Nanobody mutants against a Crassostrea gigas UBX domain-containing protein

Target, the UBX domain-containing protein: MMMILPPSLTVWPGELIEKLERILQDNEASLIAARAEREERDFTQTLRREQDAAILNSLKADQEKERERIKEELKIEIPEKPAVDDPDVIRIVLKLPHGSRNEKIFLKNQSLKFLYDFAFCHEDCPDDFHVVTNFPRRTLPCEPSKNGPDPPSFEEAGLGKNEMLFVQDNEA

Starting nanobody, numbered sequentially along the chain: QVQLVESGGGLVQPRGSLRLSCAASGFTISGYDMSWYRQAPGKEREMVSTIWKDGGTTNYSDSVKGRFTISRDNAKNTVYLHMNSLKPEDTAVYYCNAGDYPGDPWGQGTQVTVSS

The two are predicted to dock like this:
Amino acid sequence: MMMILPPSLTVWPGELIEKLERILQDNEASLIAARAEREERDFTQTLRREQDAAILNSLKADQEKERERIKEELKIEIPEKPAVDDPDVIRIVLKLPHGSRNEKIFLKNQSLKFLYDFAFCHEDCPDDFHVVTNFPRRTLPCEPSKNGPDPPSFEEAGLGKNEMLFVQDNEA
Amino acid sequence: QVQLVESGGGLVQPRGSLRLSCAASGFTISGYDMSWYRQAPGKEREMVSTIWKDGGTTNYSDSVKGRFTISRDNAKNTVYLHMNSLKPEDTAVYYCNAGDYPGDPWGQGTQVTVSS
């Protein structure tokens, strides 16, 4: 004697199947929409990362071009071989934050902008920096001004014939 | 292992003299500028003197100029600070440094005390 299970539920088997199919249809559409929204967000985020990377690489390339241009200008503006015992010559050793030692000869009447440019030309120079002495310790006014006068000369800043100077990273 | 070891400090009377030594090991000082610094209690470390790697170029702080003499002996891998006419203000721990060597090595320091 086969007993059909009594329908103690409000839903018959056929009605249960229809209900499940409708729930699956509603969830499928929702899952498709959620998948599409996630894919759109992922694409946009990837595109933004690629654009940001391209901008950064372009800025680095522009900085390298500017460093090379300044190096060529310095070769023209500043003599490489001074006369023997020239009283107007100042010998600078510039120390970068990671210990790089860079020696350059300047003329005492030249603007400290050439010191700043010499520092900037080095690959390991910080992007935002100042230059200090240690005898006594003081910050040199070598930073260029777009609309102001050139920085003072080496002599006007009180620098002697042989100076050891240090680059300090403003953001360290 | 790179190491700088200062020695020659001690207690001295005013107008007295001392010679500090800085023995380097693990690297050769001949390729580097070498410096003496000092730090008095409650003060920042300050540079006293530097000798360039060319062995002939030296700089001194204004407070020690004419009284202190820095020298180097590359054959002994050692830097010296000859201190004359010592004052109570010279009381500090004195450190040796090779700032352009990778890692910026420092010594442990040697105490100089000038009695008041």

All structures here are computer models, and every effect on binding is predicted from them rather than measured.

Mutant 1. Asp33Glu, in CDR1, is predicted to bind much more weakly than the starting nanobody, which remains the template (the best design so far). Asp33 forms salt bridges with the target's Lys95 and Arg101 and lies against Arg101 and Met164. The mutant cannot be placed reliably on the target, so its contacts are unknown. Glutamate keeps the charge but adds a methylene, which suggests that the reach of this acid matters.

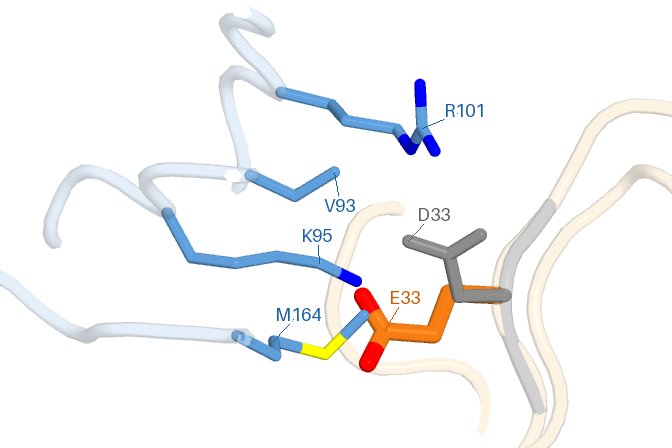
Asp33Glu overlaid on the template's pose near Val93, Lys95, Arg101 and Met164, with the old side chain gray, the new one orange and target residues blue. Dashes in these pictures mark polar contacts in a single prediction; the discussion ignores those that don't recur across predictions.

Mutant 2. Asn59Val in CDR2, together with Asp100Tyr in CDR3, gives a nanobody predicted to bind far more weakly, and neither change is kept. In the template, Asn59 touches the target's Phe135 and Asp100 pairs with its Lys95. No dependable binding mode emerges for the mutant. Tyrosine cannot supply the salt bridge, a plausible cost, but the two changes cannot be judged separately.

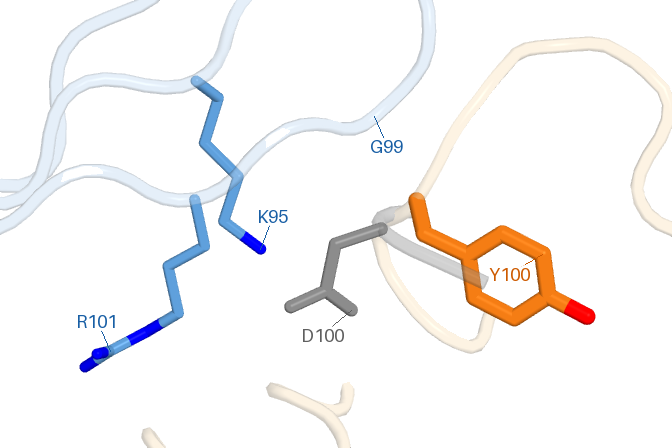
Asp100Tyr overlaid on the template's pose, with target Lys95, Gly99 and Arg101.

Mutant 3. With Asp33Pro, the nanobody is expected to bind much more weakly, so the template stands. The model finds no convincing way to dock it. Proline has no charge to offer the target's Lys95 and Arg101, and it also constrains the CDR1 backbone. Taken with the glutamate result, this suggests that the site needs a carboxylate on a short side chain.

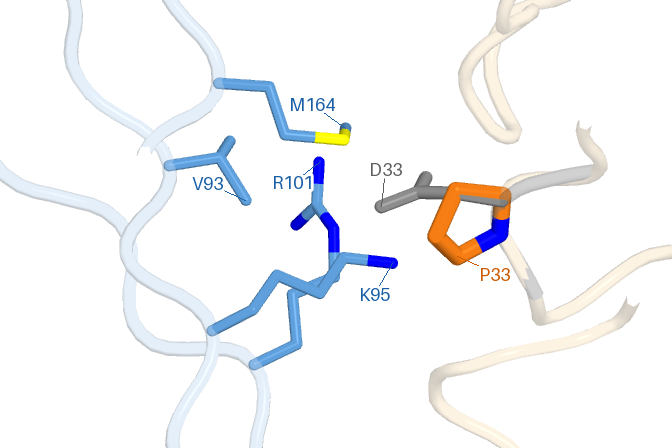
Asp33Pro overlaid on the template's pose, with target Val93, Lys95, Arg101 and Met164.

Mutant 4. Trp52Lys, in CDR2, is predicted to bind far more weakly and is dropped. The tryptophan covers a broad patch of the target's strands, made up of Arg91, Val93, Asn162, Glu163 and Met164. With lysine, the placement of the nanobody becomes uncertain. A thin, flexible chain probably cannot cover the same surface as the flat indole, and it would bring a positive charge close to target Arg91.

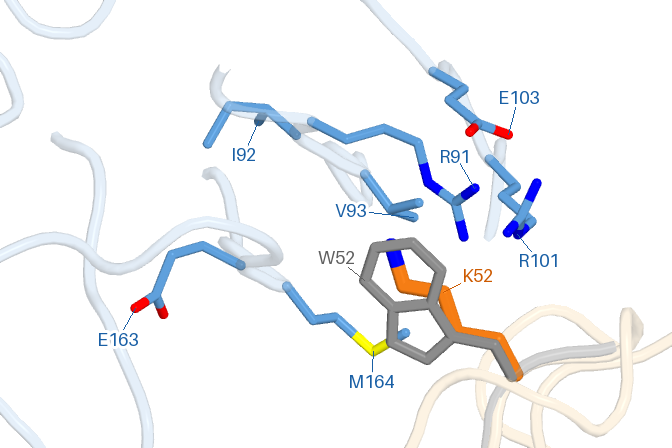
Trp52Lys overlaid on the template's pose, with target residues including Arg91, Val93, Glu163 and Met164.

Mutant 5. The CDR2 change Asp54Ser yields a mutant predicted to bind much more weakly, leaving the template as it is. Asp54 makes a salt bridge with the target's Arg91, and the mutant has no trustworthy modelled complex. Serine is small and polar but neutral, so the likely explanation is that a hydroxyl cannot stand in for the charge pair.

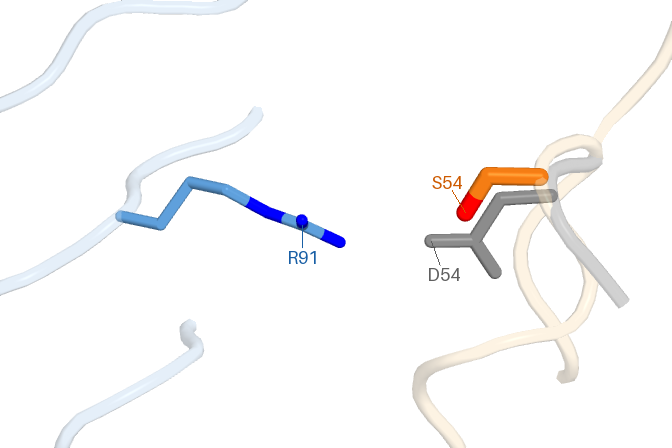
Asp54Ser overlaid on the template's pose, with target Arg91.

Mutant 6. Gly99Pro, in CDR3, is predicted to bind more tightly and becomes the template. The binder's glycine only grazes the target's own Gly99, whereas the proline ring rests against target Met164 and Phe166. Filling this hydrophobic spot probably helps, and proline may also stiffen the loop. Other contacts adjust too. Framework Tyr37 now meets target Phe135, and framework Met47 gains a backbone-to-backbone hydrogen bond with that residue while leaving target Asn134. The binder's Trp52 gains target Ile92 and loses Met164, and its Asn59 leaves Phe135.

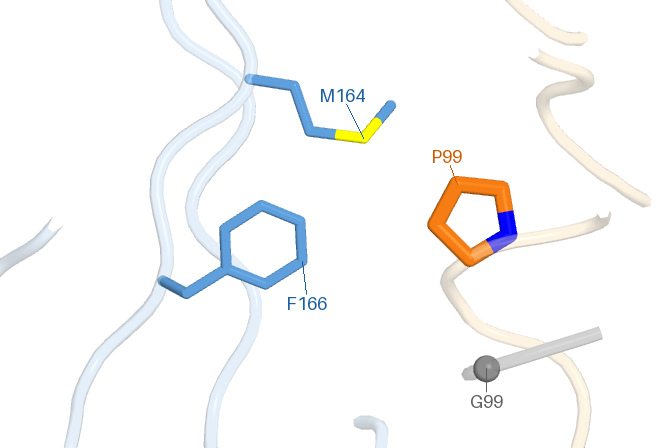
Gly99Pro, with target Met164 and Phe166.

Mutant 7. Combining Trp52Tyr and Asp54Tyr in CDR2 gives a mutant expected to bind far more weakly, and the Pro99 template is retained. In that template, Trp52 lies across the target's Arg91, Ile92, Val93, Glu103 and Asn162, while Asp54 pairs with Arg91. The mutant does not settle into a credible complex. It has both a smaller ring at 52 and no acid at 54. Since removing that acid is already very costly in Asp54Ser, this result does not show whether tyrosine alone could serve at 52.

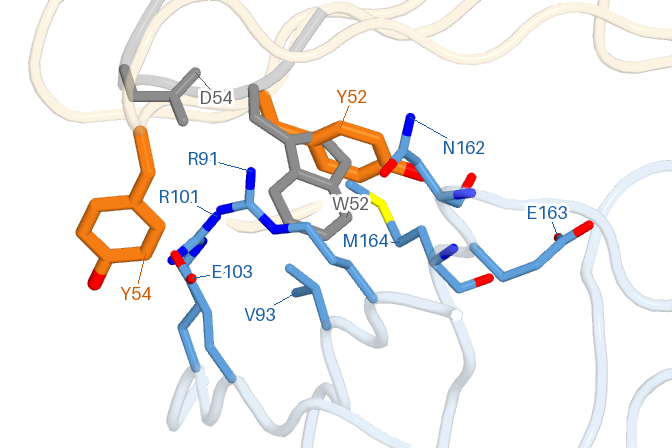
Trp52Tyr and Asp54Tyr overlaid on the template's pose, with target residues including Arg91, Val93, Glu103 and Asn162.

Mutant 8. Lys53Leu, in CDR2, is predicted to bind more tightly and is carried forward with Pro99. Lys53 lies against the target's Arg101, which puts like charges close together. Leucine keeps the contact without the charge. The gain most likely comes from relieving that repulsion while still offering a nonpolar surface to the arginine side chain.

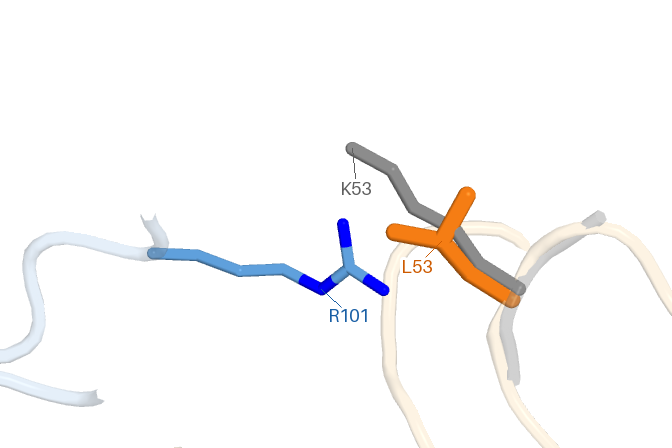
Lys53Leu, with target Arg101.

Mutant 9. The nanobody carrying Asn59Tyr is predicted to bind much more weakly, and the change is discarded. In the current template, Asn59 sits against the target's Asn162 and hydrogen bonds to its backbone. The tyrosine mutant's position on the target is unresolved. A bulky, rigid ring may not fit where the small amide does.

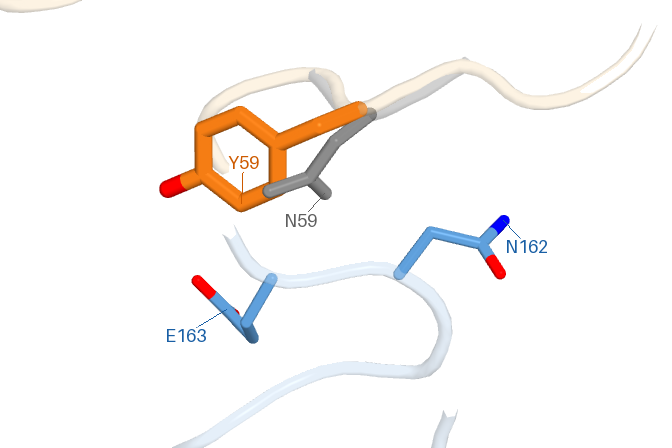
Asn59Tyr overlaid on the template's pose, with target Asn162 and Glu163.

Mutant 10. With Asn59Lys in CDR2 and Gly103Asn in CDR3, the nanobody is predicted to bind more tightly, and both changes join Leu53 and Pro99 in the template. Position 59 gives up its hydrogen bond to target Asn162, and the lysine instead lies along target Glu163 and forms a salt bridge with it. A flexible, basic chain suits this acidic neighbor. The binder's residue 103 has no stable target contact as either glycine or asparagine. The salt bridge is the more visible explanation, but neither change is tested alone.

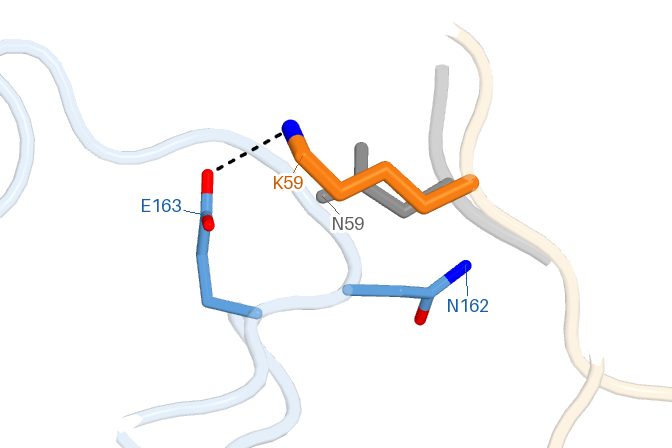
Asn59Lys, with target Asn162 and Glu163.

Mutant 11. Thr57Ile, in CDR2, is predicted to bind more weakly and is not adopted. Thr57 hydrogen bonds to the target's Arg91 and touches its Asn162. Isoleucine, also branched but lacking a hydroxyl, keeps only the Asn162 contact, and the nanobody shifts on the target. Framework Tyr37 and Arg45 lose target Phe135, and Met47 loses its backbone hydrogen bond there. New contacts of Met47 with target Asn134, and of Trp52 with target Glu163 and Met164, apparently do not compensate. The hydroxyl may help hold the nanobody in position.

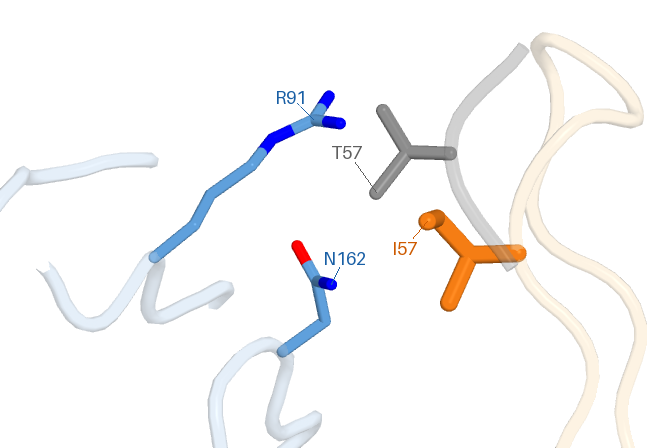
Thr57Ile, with target Arg91 and Asn162.

Mutant 12. Changing the next CDR2 residue, Thr58Glu, gives a mutant expected to bind far more weakly, so the template keeps Thr58. The threonine's backbone hydrogen bonds to the target's Asn162, while the glutamate has no lasting contact with the target. Binder Lys59 no longer lies along target Glu163, and Trp52 trades target Glu103 for Met164. Binder Tyr101 picks up target Gln168. Since the lost bond involves the backbone, the side chain may act indirectly by shaping CDR2, though the contacts do not fully explain so large a drop.

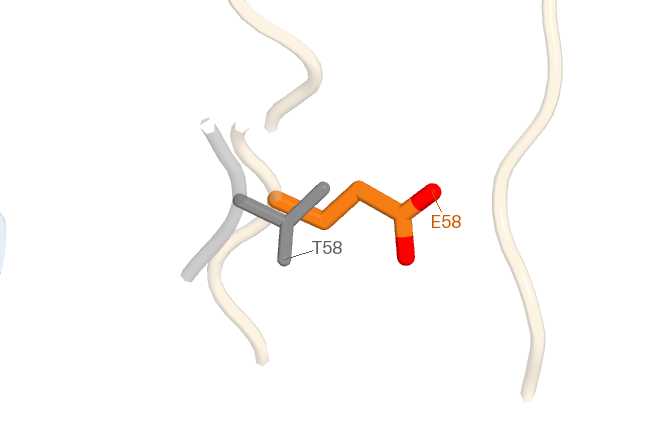
Thr58Glu, with no target residue near enough to be drawn.

Mutant 13. The CDR3 pair Pro99Asp and Tyr101Trp is predicted to bind more weakly, and the template is unchanged. Pro99 touches the target's Met164 and Phe166 and makes a backbone hydrogen bond to its Lys95. Aspartate keeps that bond and the Met164 contact but loses Phe166. Trp101 reaches target Phe166 and Gln168, whereas Tyr101 has no consistent contact. Meanwhile, the binder's Trp52 loses target Glu103, Thr58 loses its bond to Asn162, and Lys59 no longer lies along Glu163. A carboxylate may suit the hydrophobic spot poorly, or the larger ring may pull CDR2 out of place, and this mutant cannot distinguish the two.

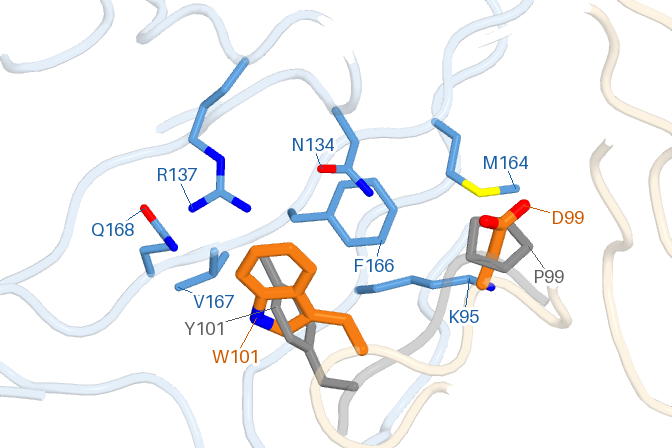
Pro99Asp and Tyr101Trp, with target residues including Lys95, Met164, Phe166 and Gln168.

Mutant 14. Thr57Pro is predicted to bind much more weakly and is set aside. Proline loses the threonine's hydrogen bond to target Arg91 and only brushes target Asn162. Binder Thr58 loses its backbone bond to Asn162, Met47 no longer rests on target Phe135, and Trp52 exchanges target Glu103 for Met164. Binder Asp54 also comes close to the like charge of Glu103. Proline lacks the hydroxyl, as isoleucine does, and may additionally distort the CDR2 backbone, which would account for the larger penalty.

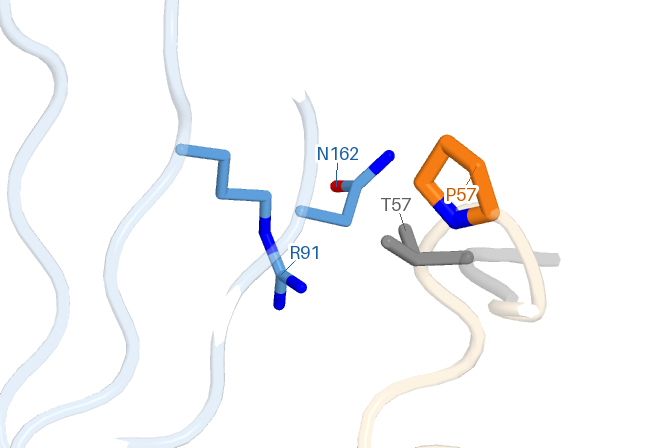
Thr57Pro, with target Arg91 and Asn162.

Mutant 15. Tyr101Phe, in CDR3, is predicted to bind about as tightly as the template, which stays in place. Neither ring makes a persistent contact with the target, and the only new contact is between binder Trp52 and target Met164. The tyrosine hydroxyl appears to contribute little.

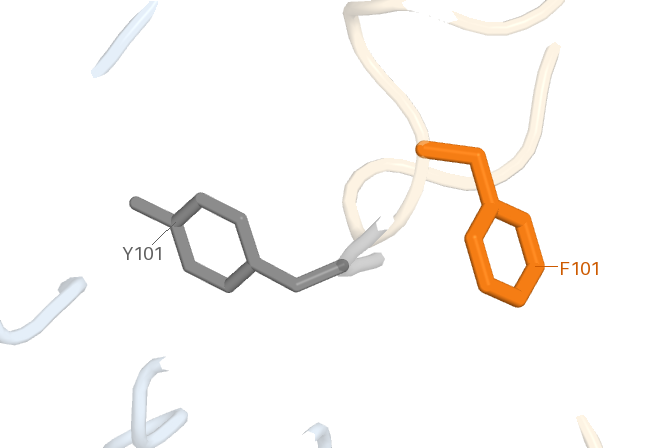
Tyr101Phe, with the template overlaid on the mutant's pose and no target residue near enough to be drawn.

The best design is mutant 10, which carries Lys53Leu, Asn59Lys, Gly99Pro and Gly103Asn. Its interface is modelled with confidence, and it is predicted to bind much more tightly than the starting nanobody.

Final sequence: QVQLVESGGGLVQPRGSLRLSCAASGFTISGYDMSWYRQAPGKEREMVSTIWLDGGTTKYSDSVKGRFTISRDNAKNTVYLHMNSLKPEDTAVYYCNAPDYPNDPWGQGTQVTVSS

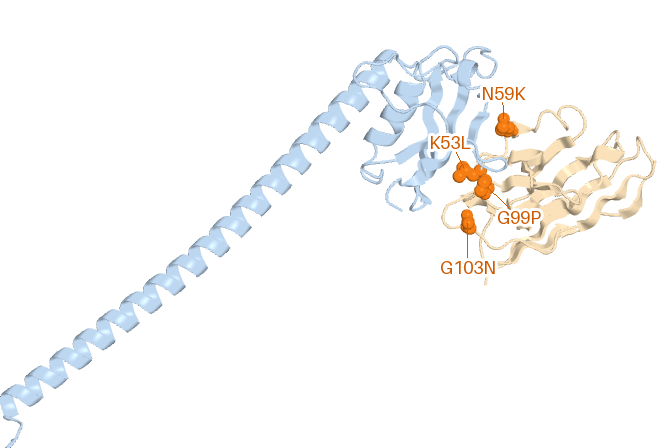
The whole final complex, with the target pale blue, the nanobody pale orange and the side chains that differ from the start as orange spheres.

For this target, the predictions favor a binder that meets the basic residues on the strands with well-placed acids: Asp33 for target Lys95 and Arg101, and Asp54 for Arg91. Asp100 also pairs with Lys95, though its importance is not isolated. Beside target Arg101, position 53 does better with a neutral, nonpolar side chain. Opposite target Glu163, the favored design has a lysine at 59, introduced together with Asn103.

The predictions also favor a broad tryptophan at 52 over target Arg91, Val93, Glu103 and Asn162, and a compact proline at 99 against Met164 and Phe166. Threonines at 57 and 58 supply hydrogen bonds to target Arg91 and Asn162, respectively. The framework residues Tyr37, Arg45, Met47 and Trp106, none of them varied, gather around the target's loop residue Phe135. Position 101 accepts tyrosine or phenylalanine.

The changes to avoid, by these predictions, are lengthening or removing the acid at 33, neutralizing 54, placing lysine at 52 or 53, replacing the hydroxyl-bearing residue at 57 with a nonpolar one, and putting glutamate at 58 or a bulky ring at 59.